# A nanobody against a DUF503 domain-containing protein

The target is a DUF503 domain-containing protein from *Anaerobium acetethylicum*.

Target sequence: MVTGTAKITMYAPWVHSLKEKRMIVKSVCAKVRNKFNVSISEVEEQDTHQSIVLGLACVTGDAAFADRVIDHVLNFIEEITEAEIVDVKRELL

Starting nanobody, numbered sequentially along the chain: QVQLQESGGGLVQAGGSLRLSCAASGSSDRIKTTGWYRQAPGKEREQVAGIDRFGETGYADSVKGRFTISRDNDTVYLQMNSLKPEDTAVYYCAASRKIHLFLYDEMDYWGQGTQVTVSS

A model of the two together, with the target as the first chain:
Amino acid sequence: MVTGTAKITMYAPWVHSLKEKRMIVKSVCAKVRNKFNVSISEVEEQDTHQSIVLGLACVTGDAAFADRVIDHVLNFIEEITEAEIVDVKRELL
Amino acid sequence: QVQLQESGGGLVQAGGSLRLSCAASGSSDRIKTTGWYRQAPGKEREQVAGIDRFGETGYADSVKGRFTISRDNDTVYLQMNSLKPEDTAVYYCAASRKIHLFLYDEMDYWGQGTQVTVSS
Repeated sequence: MVTGTAKITMYAPWVHSLKEKRMIVKSVCAKVRNKFNVSISEVEEQDTHQSIVLGLACVTGDAAFADRVIDHVLNFIEEITEAEIVDVKRELL
Repeated sequence: QVQLQESGGGLVQAGGSLRLSCAASGSSDRIKTTGWYRQAPGKEREQVAGIDRFGETGYADSVKGRFTISRDNDTVYLQMNSLKPEDTAVYYCAASRKIHLFLYDEMDYWGQGTQVTVSS
């Protein structure tokens, strides 16, 4: 059993309220969950309006597959939102 | 457009080391991933190592612990230690406008290649 994880830090400079930020977070997470068999949620910086930190996890029997899923999710996030990915920390467990 | 220029290949005895360099020129500000690939005669091209714009790296199992990918500004390096005859191949630098370390067929730009030959 392999667990692929990623912590994805994003920046949305046009966001001026927590309500506006939370709409972006909900939209991104819902779209990712619709397309991929992964767990994803905001895990840090919940009380700031321009910073978004998402945690991503997938479970598989194949380490190479977990790595490819993470790559696909990162590219999908860049396609579906204007928020900029500014850091990624990833690990297989 | 992006141009990639490899350097540092050559002939080395088994157990030796080489350092490959890949210099990017042109519109390289949109590059998010750079990788090294290799192709031995009669074999398919395979990924060796990758590095993204965040500094995350990935390696093929066959080179883990022996090869190190790194980046300094517009130049990506592959330090190859403990070389084996099986590492003999043409080594290609490749770059992508996407964030990925492990999507083998998604590279947008390729260099011409540099020959690495490891003698027994």

Every structure and binding outcome here comes from computation, and nothing has been measured.

## CDR3 and the target's helical face

The first variant carries L101R in CDR3, and the modelled interface improves. The starting nanobody cannot be placed reliably on the target, so Leu101 offers no contacts for comparison. Arg101 forms a salt bridge with the target's Asp67 and lies against its Arg90, despite their shared positive charge. A long, charged side chain may help fix the loop's position. This variant becomes the incumbent, the design on which the next is built and against which it is judged.

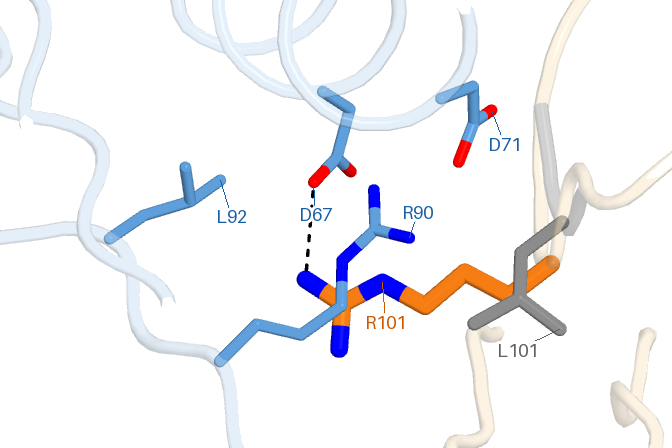
L101R near the target's Asp67, Asp71, Arg90 and Leu92, with the old side chain gray, the new one orange and target residues blue. These views use one predicted model apiece and draw its polar contacts as dashes; the text goes by what most predictions agree on, which may be fewer bonds.

With I99Y+H100N+L103R, predicted affinity is much higher. Tyr99 keeps the isoleucine's contact with target Leu74 and backbone hydrogen bond to Asn75, while also packing against Asn75 and Glu78 and hydrogen-bonding to the latter. Asn100 only grazes target Asp71, where histidine rested against it. Leu103 hardly reached the target, but Arg103 pairs with Asp71 and lies along the similarly charged Arg68.

Elsewhere, binder Glu106 gains a salt bridge to target Arg68, binder Glu56 trades contact with Arg90 for a salt bridge to Lys89, and binder Arg101 loses its earlier bridge and packing. Fuller coverage and better charge pairing plausibly explain the gain, though no single substitution can be credited. All three are carried forward.

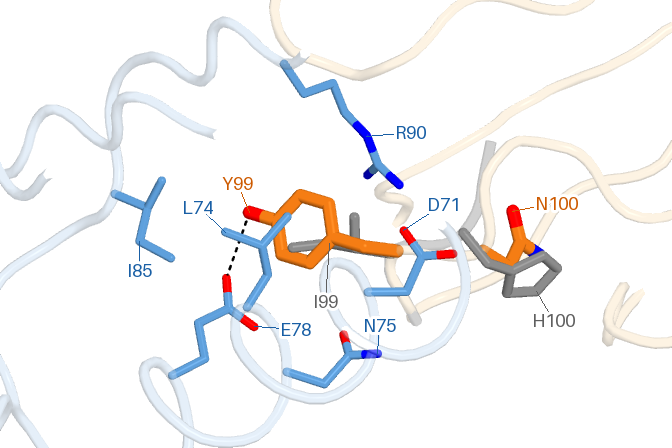
I99Y and H100N, shown with target residues including Asp71, Leu74, Asn75 and Glu78.

Y99E+R101S makes the modelled interface deteriorate sharply. No dependable binding position remains. Glutamate replaces the ring with a negative charge where target Glu78 was a partner, and serine is much shorter than Arg101, which made a backbone hydrogen bond to target Asp71. Either change could be responsible.

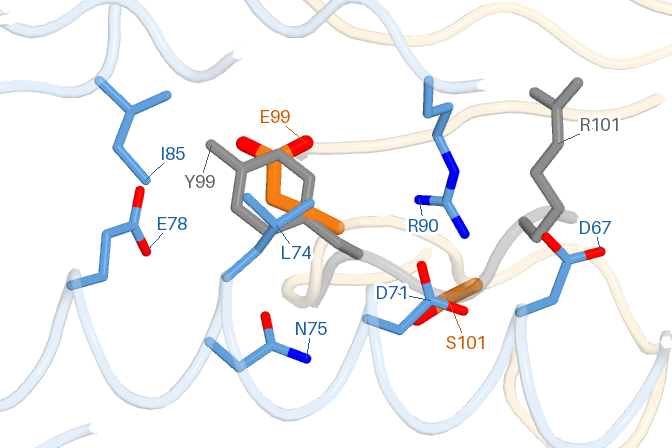
Y99E+R101S laid onto the earlier design's pose, near target Asp71, Leu74, Asn75, Glu78 and Arg90.

For K98D+R101K, predicted affinity is far lower. Asp98 touches target Asn75 as lysine did, but brings negative charge to an already acidic face. Lys101 rests against target Asp67 and Arg90, still beside a positive charge, and lacks the backbone hydrogen bond to Asp71. The charge reversal and the missing bond are both plausible costs, and the incumbent stays.

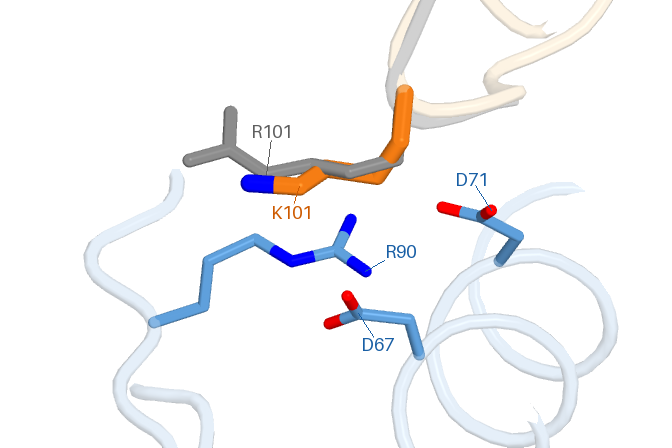
R101K beside the target's Asp67, Asp71 and Arg90.

Next comes K32R+N100R+R101Y, and the modelled interface deteriorates markedly. In CDR1, Arg32 preserves the lysine's salt bridge to target Glu78. Arg100, like asparagine, only brushes target Asp71. Tyr101 keeps the backbone hydrogen bond to Asp71, meets Asp67 and removes the positive charge near Arg90. Binder Lys98 gains a salt bridge to target Glu79, while binder Glu106 loses its bridge to Arg68. This mixed exchange does not readily explain so large a decline.

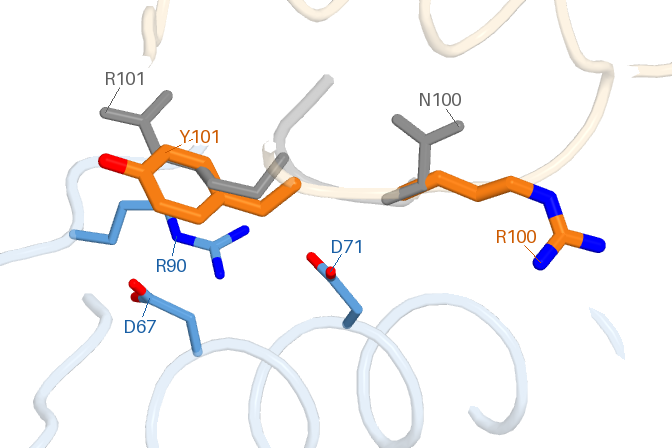
R101Y and N100R near the target's Asp67, Asp71 and Arg90.

## CDR2 at the strand, CDR3 at the helix

F54Y adds just a hydroxyl to CDR2, and predicted affinity is much lower. Phe54 lies across the target's strand, covering Ile85, Val86, Asp87 and Val88. Tyr54 exchanges the packing against Ile85 for a hydrogen bond to its backbone, and the neighbouring binder Arg53 loses its own bond to that backbone. The hydroxyl seems to displace existing interactions, so a new hydrogen bond need not be a net gain.

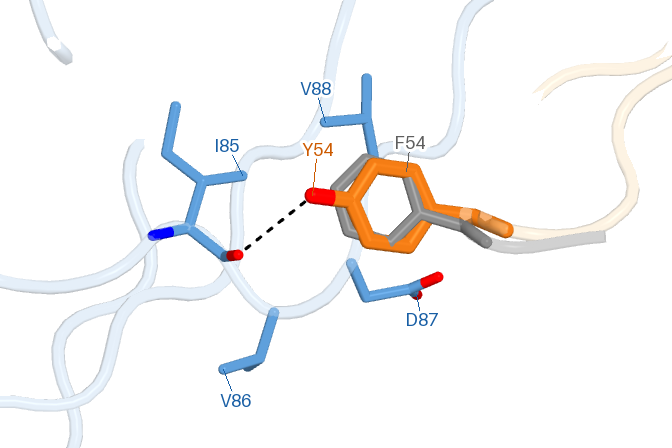
F54Y against the target's Ile85, Val86, Asp87 and Val88.

Under R101D+R103S, the modelled interface deteriorates. Asp101 gives up the backbone hydrogen bond to target Asp71 and scarcely reaches it. Ser103 makes no lasting contact, forfeiting the salt bridge to Asp71 and the packing against Arg68. Binder Arg53, Glu56 and Glu106 also lose their bonds to target Ile85, Lys89 and Arg68, respectively. Together, the arginines appear to be worth more than any repulsion they meet from the target's own.

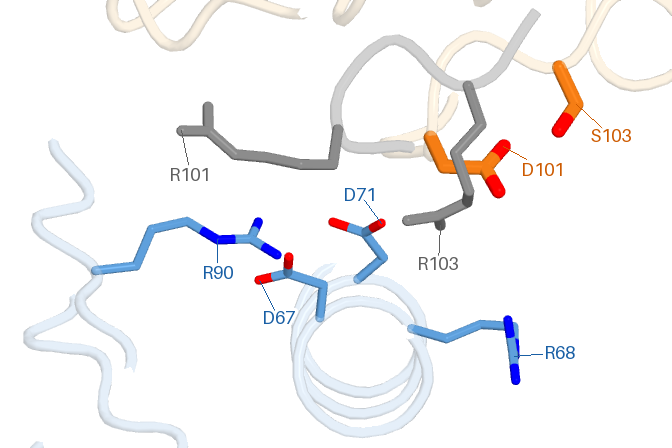
R101D+R103S with the target's Asp67, Arg68, Asp71 and Arg90.

Predicted affinity is higher with S28T+E56D+G58N. Position 28 in CDR1 and position 58 in CDR2 have no persistent target contact before or after, and shortening Glu56 to aspartate removes its salt bridge to target Lys89. The contacts do not explain the gain, although they show that this bridge is dispensable here. The variant becomes the incumbent.

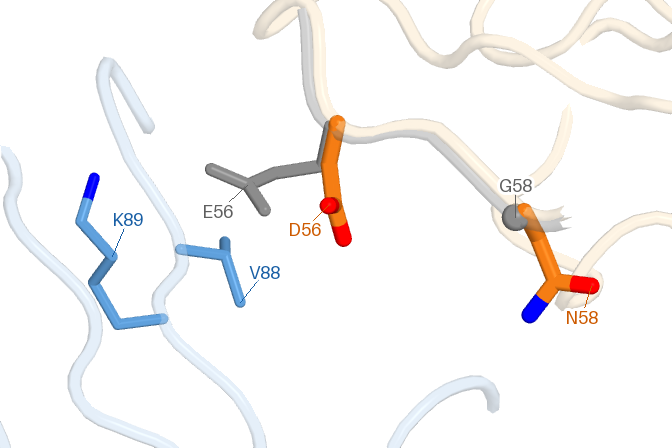
E56D and G58N, shown with the target's Val88 and Lys89.

## The CDR3 residues near target Asn75

N100D alone leaves predicted affinity far lower. Where asparagine made only glancing contact with target Asp71, Asp100 sets a negative charge beside it, while hydrogen-bonding to Asn75. Binder Arg101 loses its backbone bond to Asp71, Arg103 its packing against target Arg68, and Arg53 its bond to target Ile85; binder Asp56 newly touches target Arg90. Since the two side chains are nearly the same size, repulsion that unsettles the loop is a likely cause. Even a lightly contacting position can be sensitive to charge.

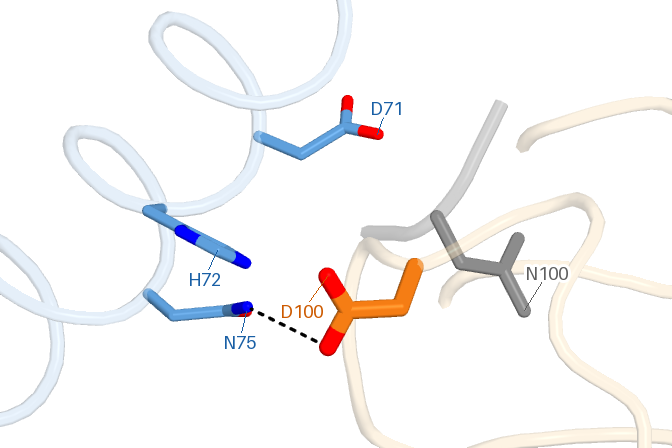
N100D beside the target's Asp71, His72 and Asn75.

The modelled interface deteriorates greatly with Y99N. In the incumbent, Tyr99 spreads over target Asp71, Leu74, Asn75 and Glu78. Asn99 retains the hydrogen bonds and adds another to Asn75, but its packing shrinks to Leu74. Binder Arg53 also leaves target Glu84 and Ile85 for a salt bridge with Glu78. Hydrogen bonding apparently cannot make up for the broad surface of the ring.

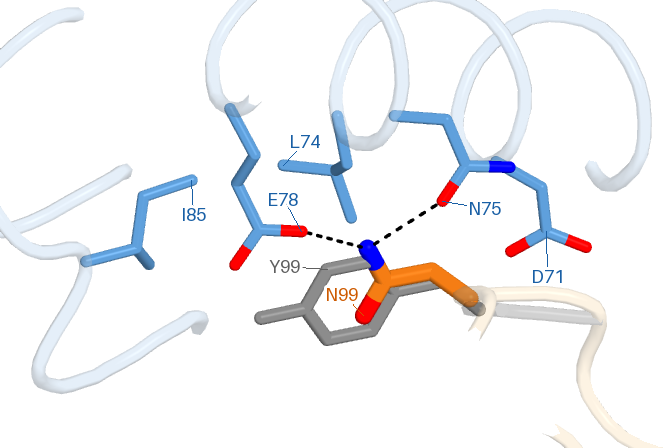
Y99N with the target's Asp71, Leu74, Asn75, Glu78 and Ile85.

## The aromatic contacts and their neighbours

R53K+F54S+Y99F gives much lower predicted affinity. The complex can no longer be modelled with confidence, so only the old contacts guide interpretation. Lysine lacks the guanidinium group of Arg53, a residue that bonded to target Glu84 and the Ile85 backbone. Serine cannot cover the strand as Phe54 did, and Phe99 has no hydroxyl to offer target Glu78. Their separate costs are unknown.

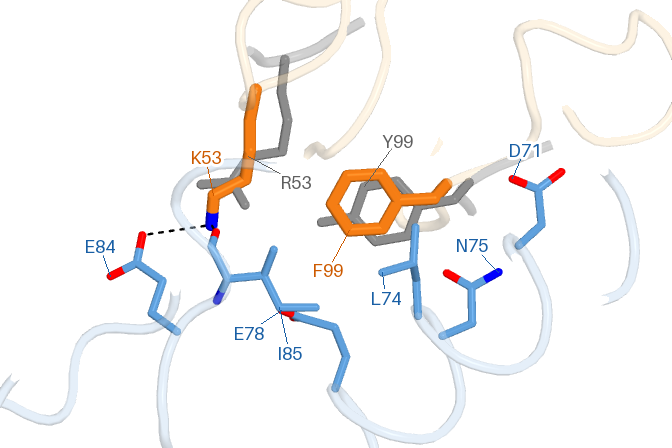
Y99F and R53K near target residues including Leu74, Asn75, Glu78, Glu84 and Ile85.

When F54R+Y99R+R101W is introduced, the modelled interface deteriorates severely. The nanobody's placement again becomes uncertain. Flexible, charged chains replace the rings that covered the target's strand and helix, while a bulky indole replaces Arg101, which in the incumbent lay against target Asp67 and Arg90. Adding positive charge near an acidic surface seems insufficient when shape changes this much.

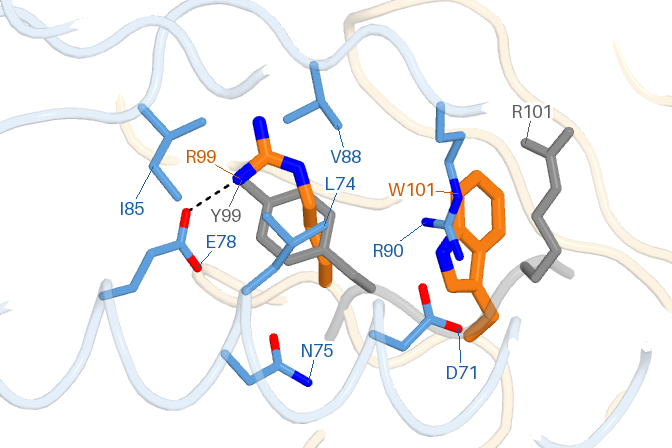
Y99R and R101W among target residues including Asp71, Leu74, Glu78, Val88 and Arg90.

Predicted affinity is also far lower for R53G+F54Y. Glycine removes the side chain that paired with target Glu84, and tyrosine brings the hydroxyl back to the strand. With F54Y alone, in an earlier incumbent, the complex still had a defined arrangement, whereas now it has none. That suggests a supporting role for binder Arg53, though the backgrounds differ.

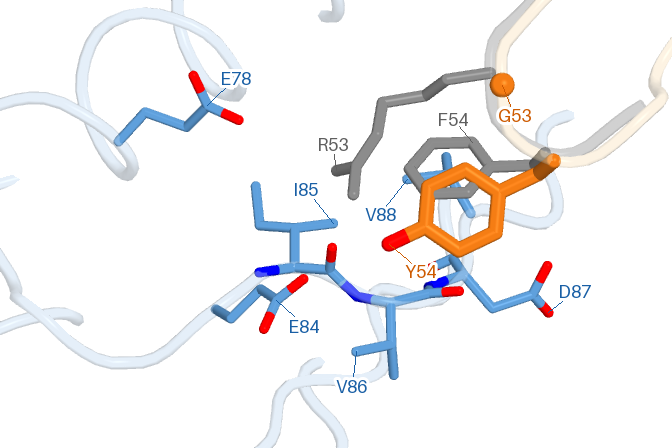
R53G+F54Y laid onto the earlier design's pose, near target Glu78 and the stretch from Glu84 to Val88.

The variant F54M+R103I shows a steep deterioration of the modelled interface. Met54 still covers target Ile85, Val86 and Asp87 but misses Val88. Ile103 has no stable contact, giving up the arginine's hold on target Asp71 and Arg68, and binder Arg53 loses Glu84 and Ile85. New contacts do not compensate: binder Arg101 forms a salt bridge with target Asp67, Phe102 touches that same residue, and Tyr104 meets Arg68. Both sides of the interface probably share the cost.

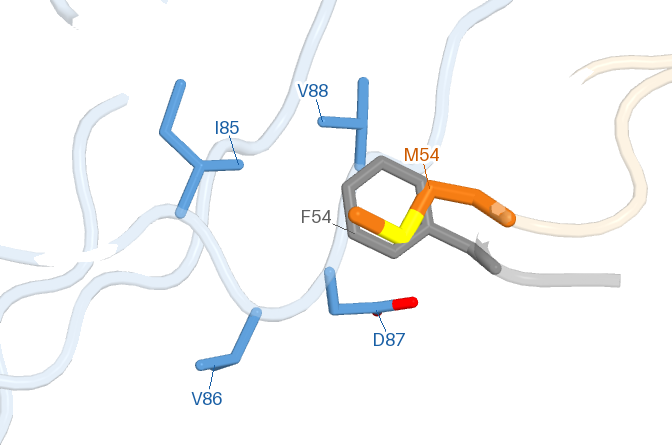
F54M against the target's Ile85, Val86, Asp87 and Val88.

With F54I by itself, predicted affinity is much lower. The model finds no trustworthy position for the nanobody. Isoleucine is hydrophobic, but shorter and branched near the backbone, and it probably cannot span target Ile85 to Val88 as the flat ring does. Together with F54Y, this suggests that the site requires both the shape and the nonpolar character of phenylalanine.

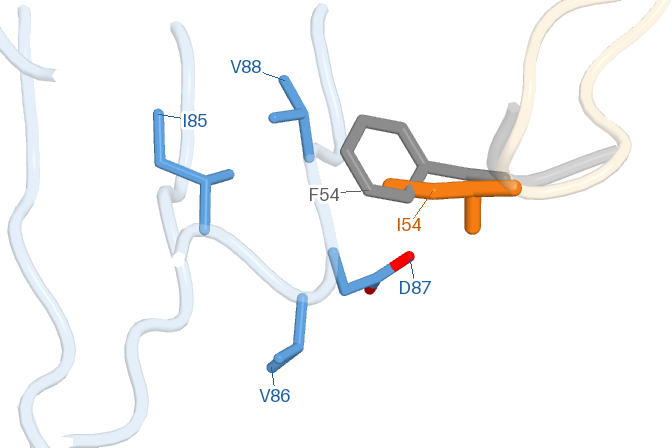
F54I laid onto the earlier design's pose, beside target Ile85, Val86, Asp87 and Val88.

## Around and within the contact loops

D29S+S96G is next, and the modelled interface improves. Neither position 29 in CDR1 nor position 96 at the base of CDR3 holds a contact with the target, before or after. Removing a negative charge or giving the loop more freedom might help indirectly, but the contacts supply no explanation. Both substitutions enter the incumbent.

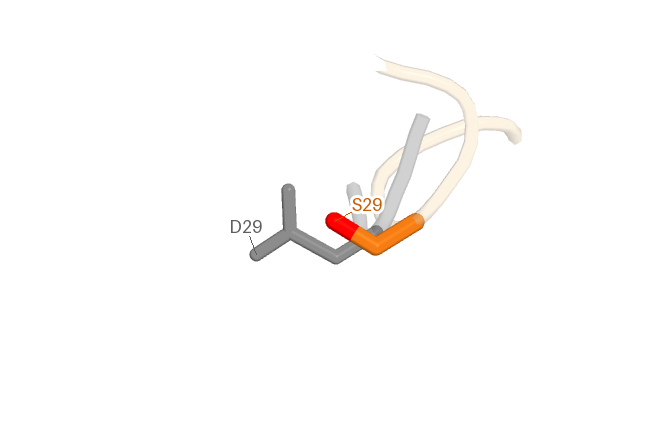
D29S, with no target residue close enough to be drawn.

For F54H+N100Y+E106D, predicted affinity is far lower. No credible binding arrangement emerges. Histidine puts a smaller, polar ring where Phe54 covered the target's strand, tyrosine adds bulk where Asn100 skimmed target Asp71, and aspartate shortens the side chain that reached target Arg68. Earlier results make position 54 a suspect, but this variant cannot isolate it.

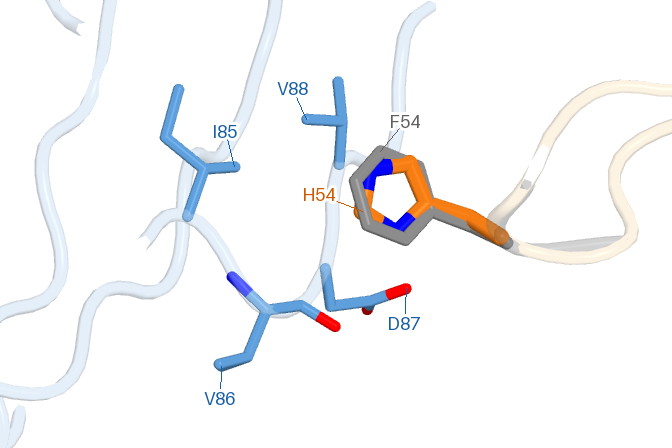
F54H laid onto the earlier design's pose, beside target Ile85, Val86, Asp87 and Val88.

## The complete interface

The best design overall combines S28T+D29S+E56D+G58N+S96G+I99Y+H100N+L101R+L103R. Its predicted affinity is much higher than that of the starting nanobody, and its interface is modelled with confidence.

Final sequence: QVQLQESGGGLVQAGGSLRLSCAASGSTSRIKTTGWYRQAPGKEREQVAGIDRFGDTNYADSVKGRFTISRDNDTVYLQMNSLKPEDTAVYYCAAGRKYNRFRYDEMDYWGQGTQVTVSS

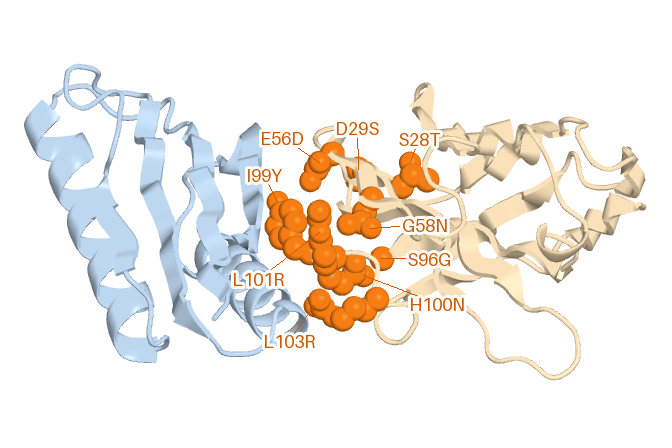
The whole final complex, with the target pale blue, the binder pale orange and side chains that differ from the start as orange spheres.

The predictions favor a binder that covers the target's strand and helical face with an aromatic ring each. Position 54 calls for phenylalanine, lying across target Ile85 to Val88. Position 99 calls for tyrosine, which combines broad packing from target Asp71 to Glu78 with hydrogen bonds to Asn75 and Glu78.

Around these rings, the models favor long, charged side chains. Binder Arg101 lies against target Asp67 and Arg90 and makes a backbone hydrogen bond to Asp71. Binder Arg103 pairs with target Asp71, Lys32 with target Glu78, and Glu106 with target Arg68, while binder Lys98 rests against Asn75. Except for the introduction of Arg101, these residues were tested only in combinations, so their individual weights are less certain. Binder Arg53 may be worth keeping, although it is not among the final design's contacts, and position 100 is best served by neutral asparagine among the residues tried.

The predictions argue against adding a hydroxyl or substituting a branched aliphatic chain at position 54, shrinking Tyr99, and placing negative charge at position 100 beside target Asp71. They also discourage trading the CDR3 arginines away merely because they sit near the target's positive charges.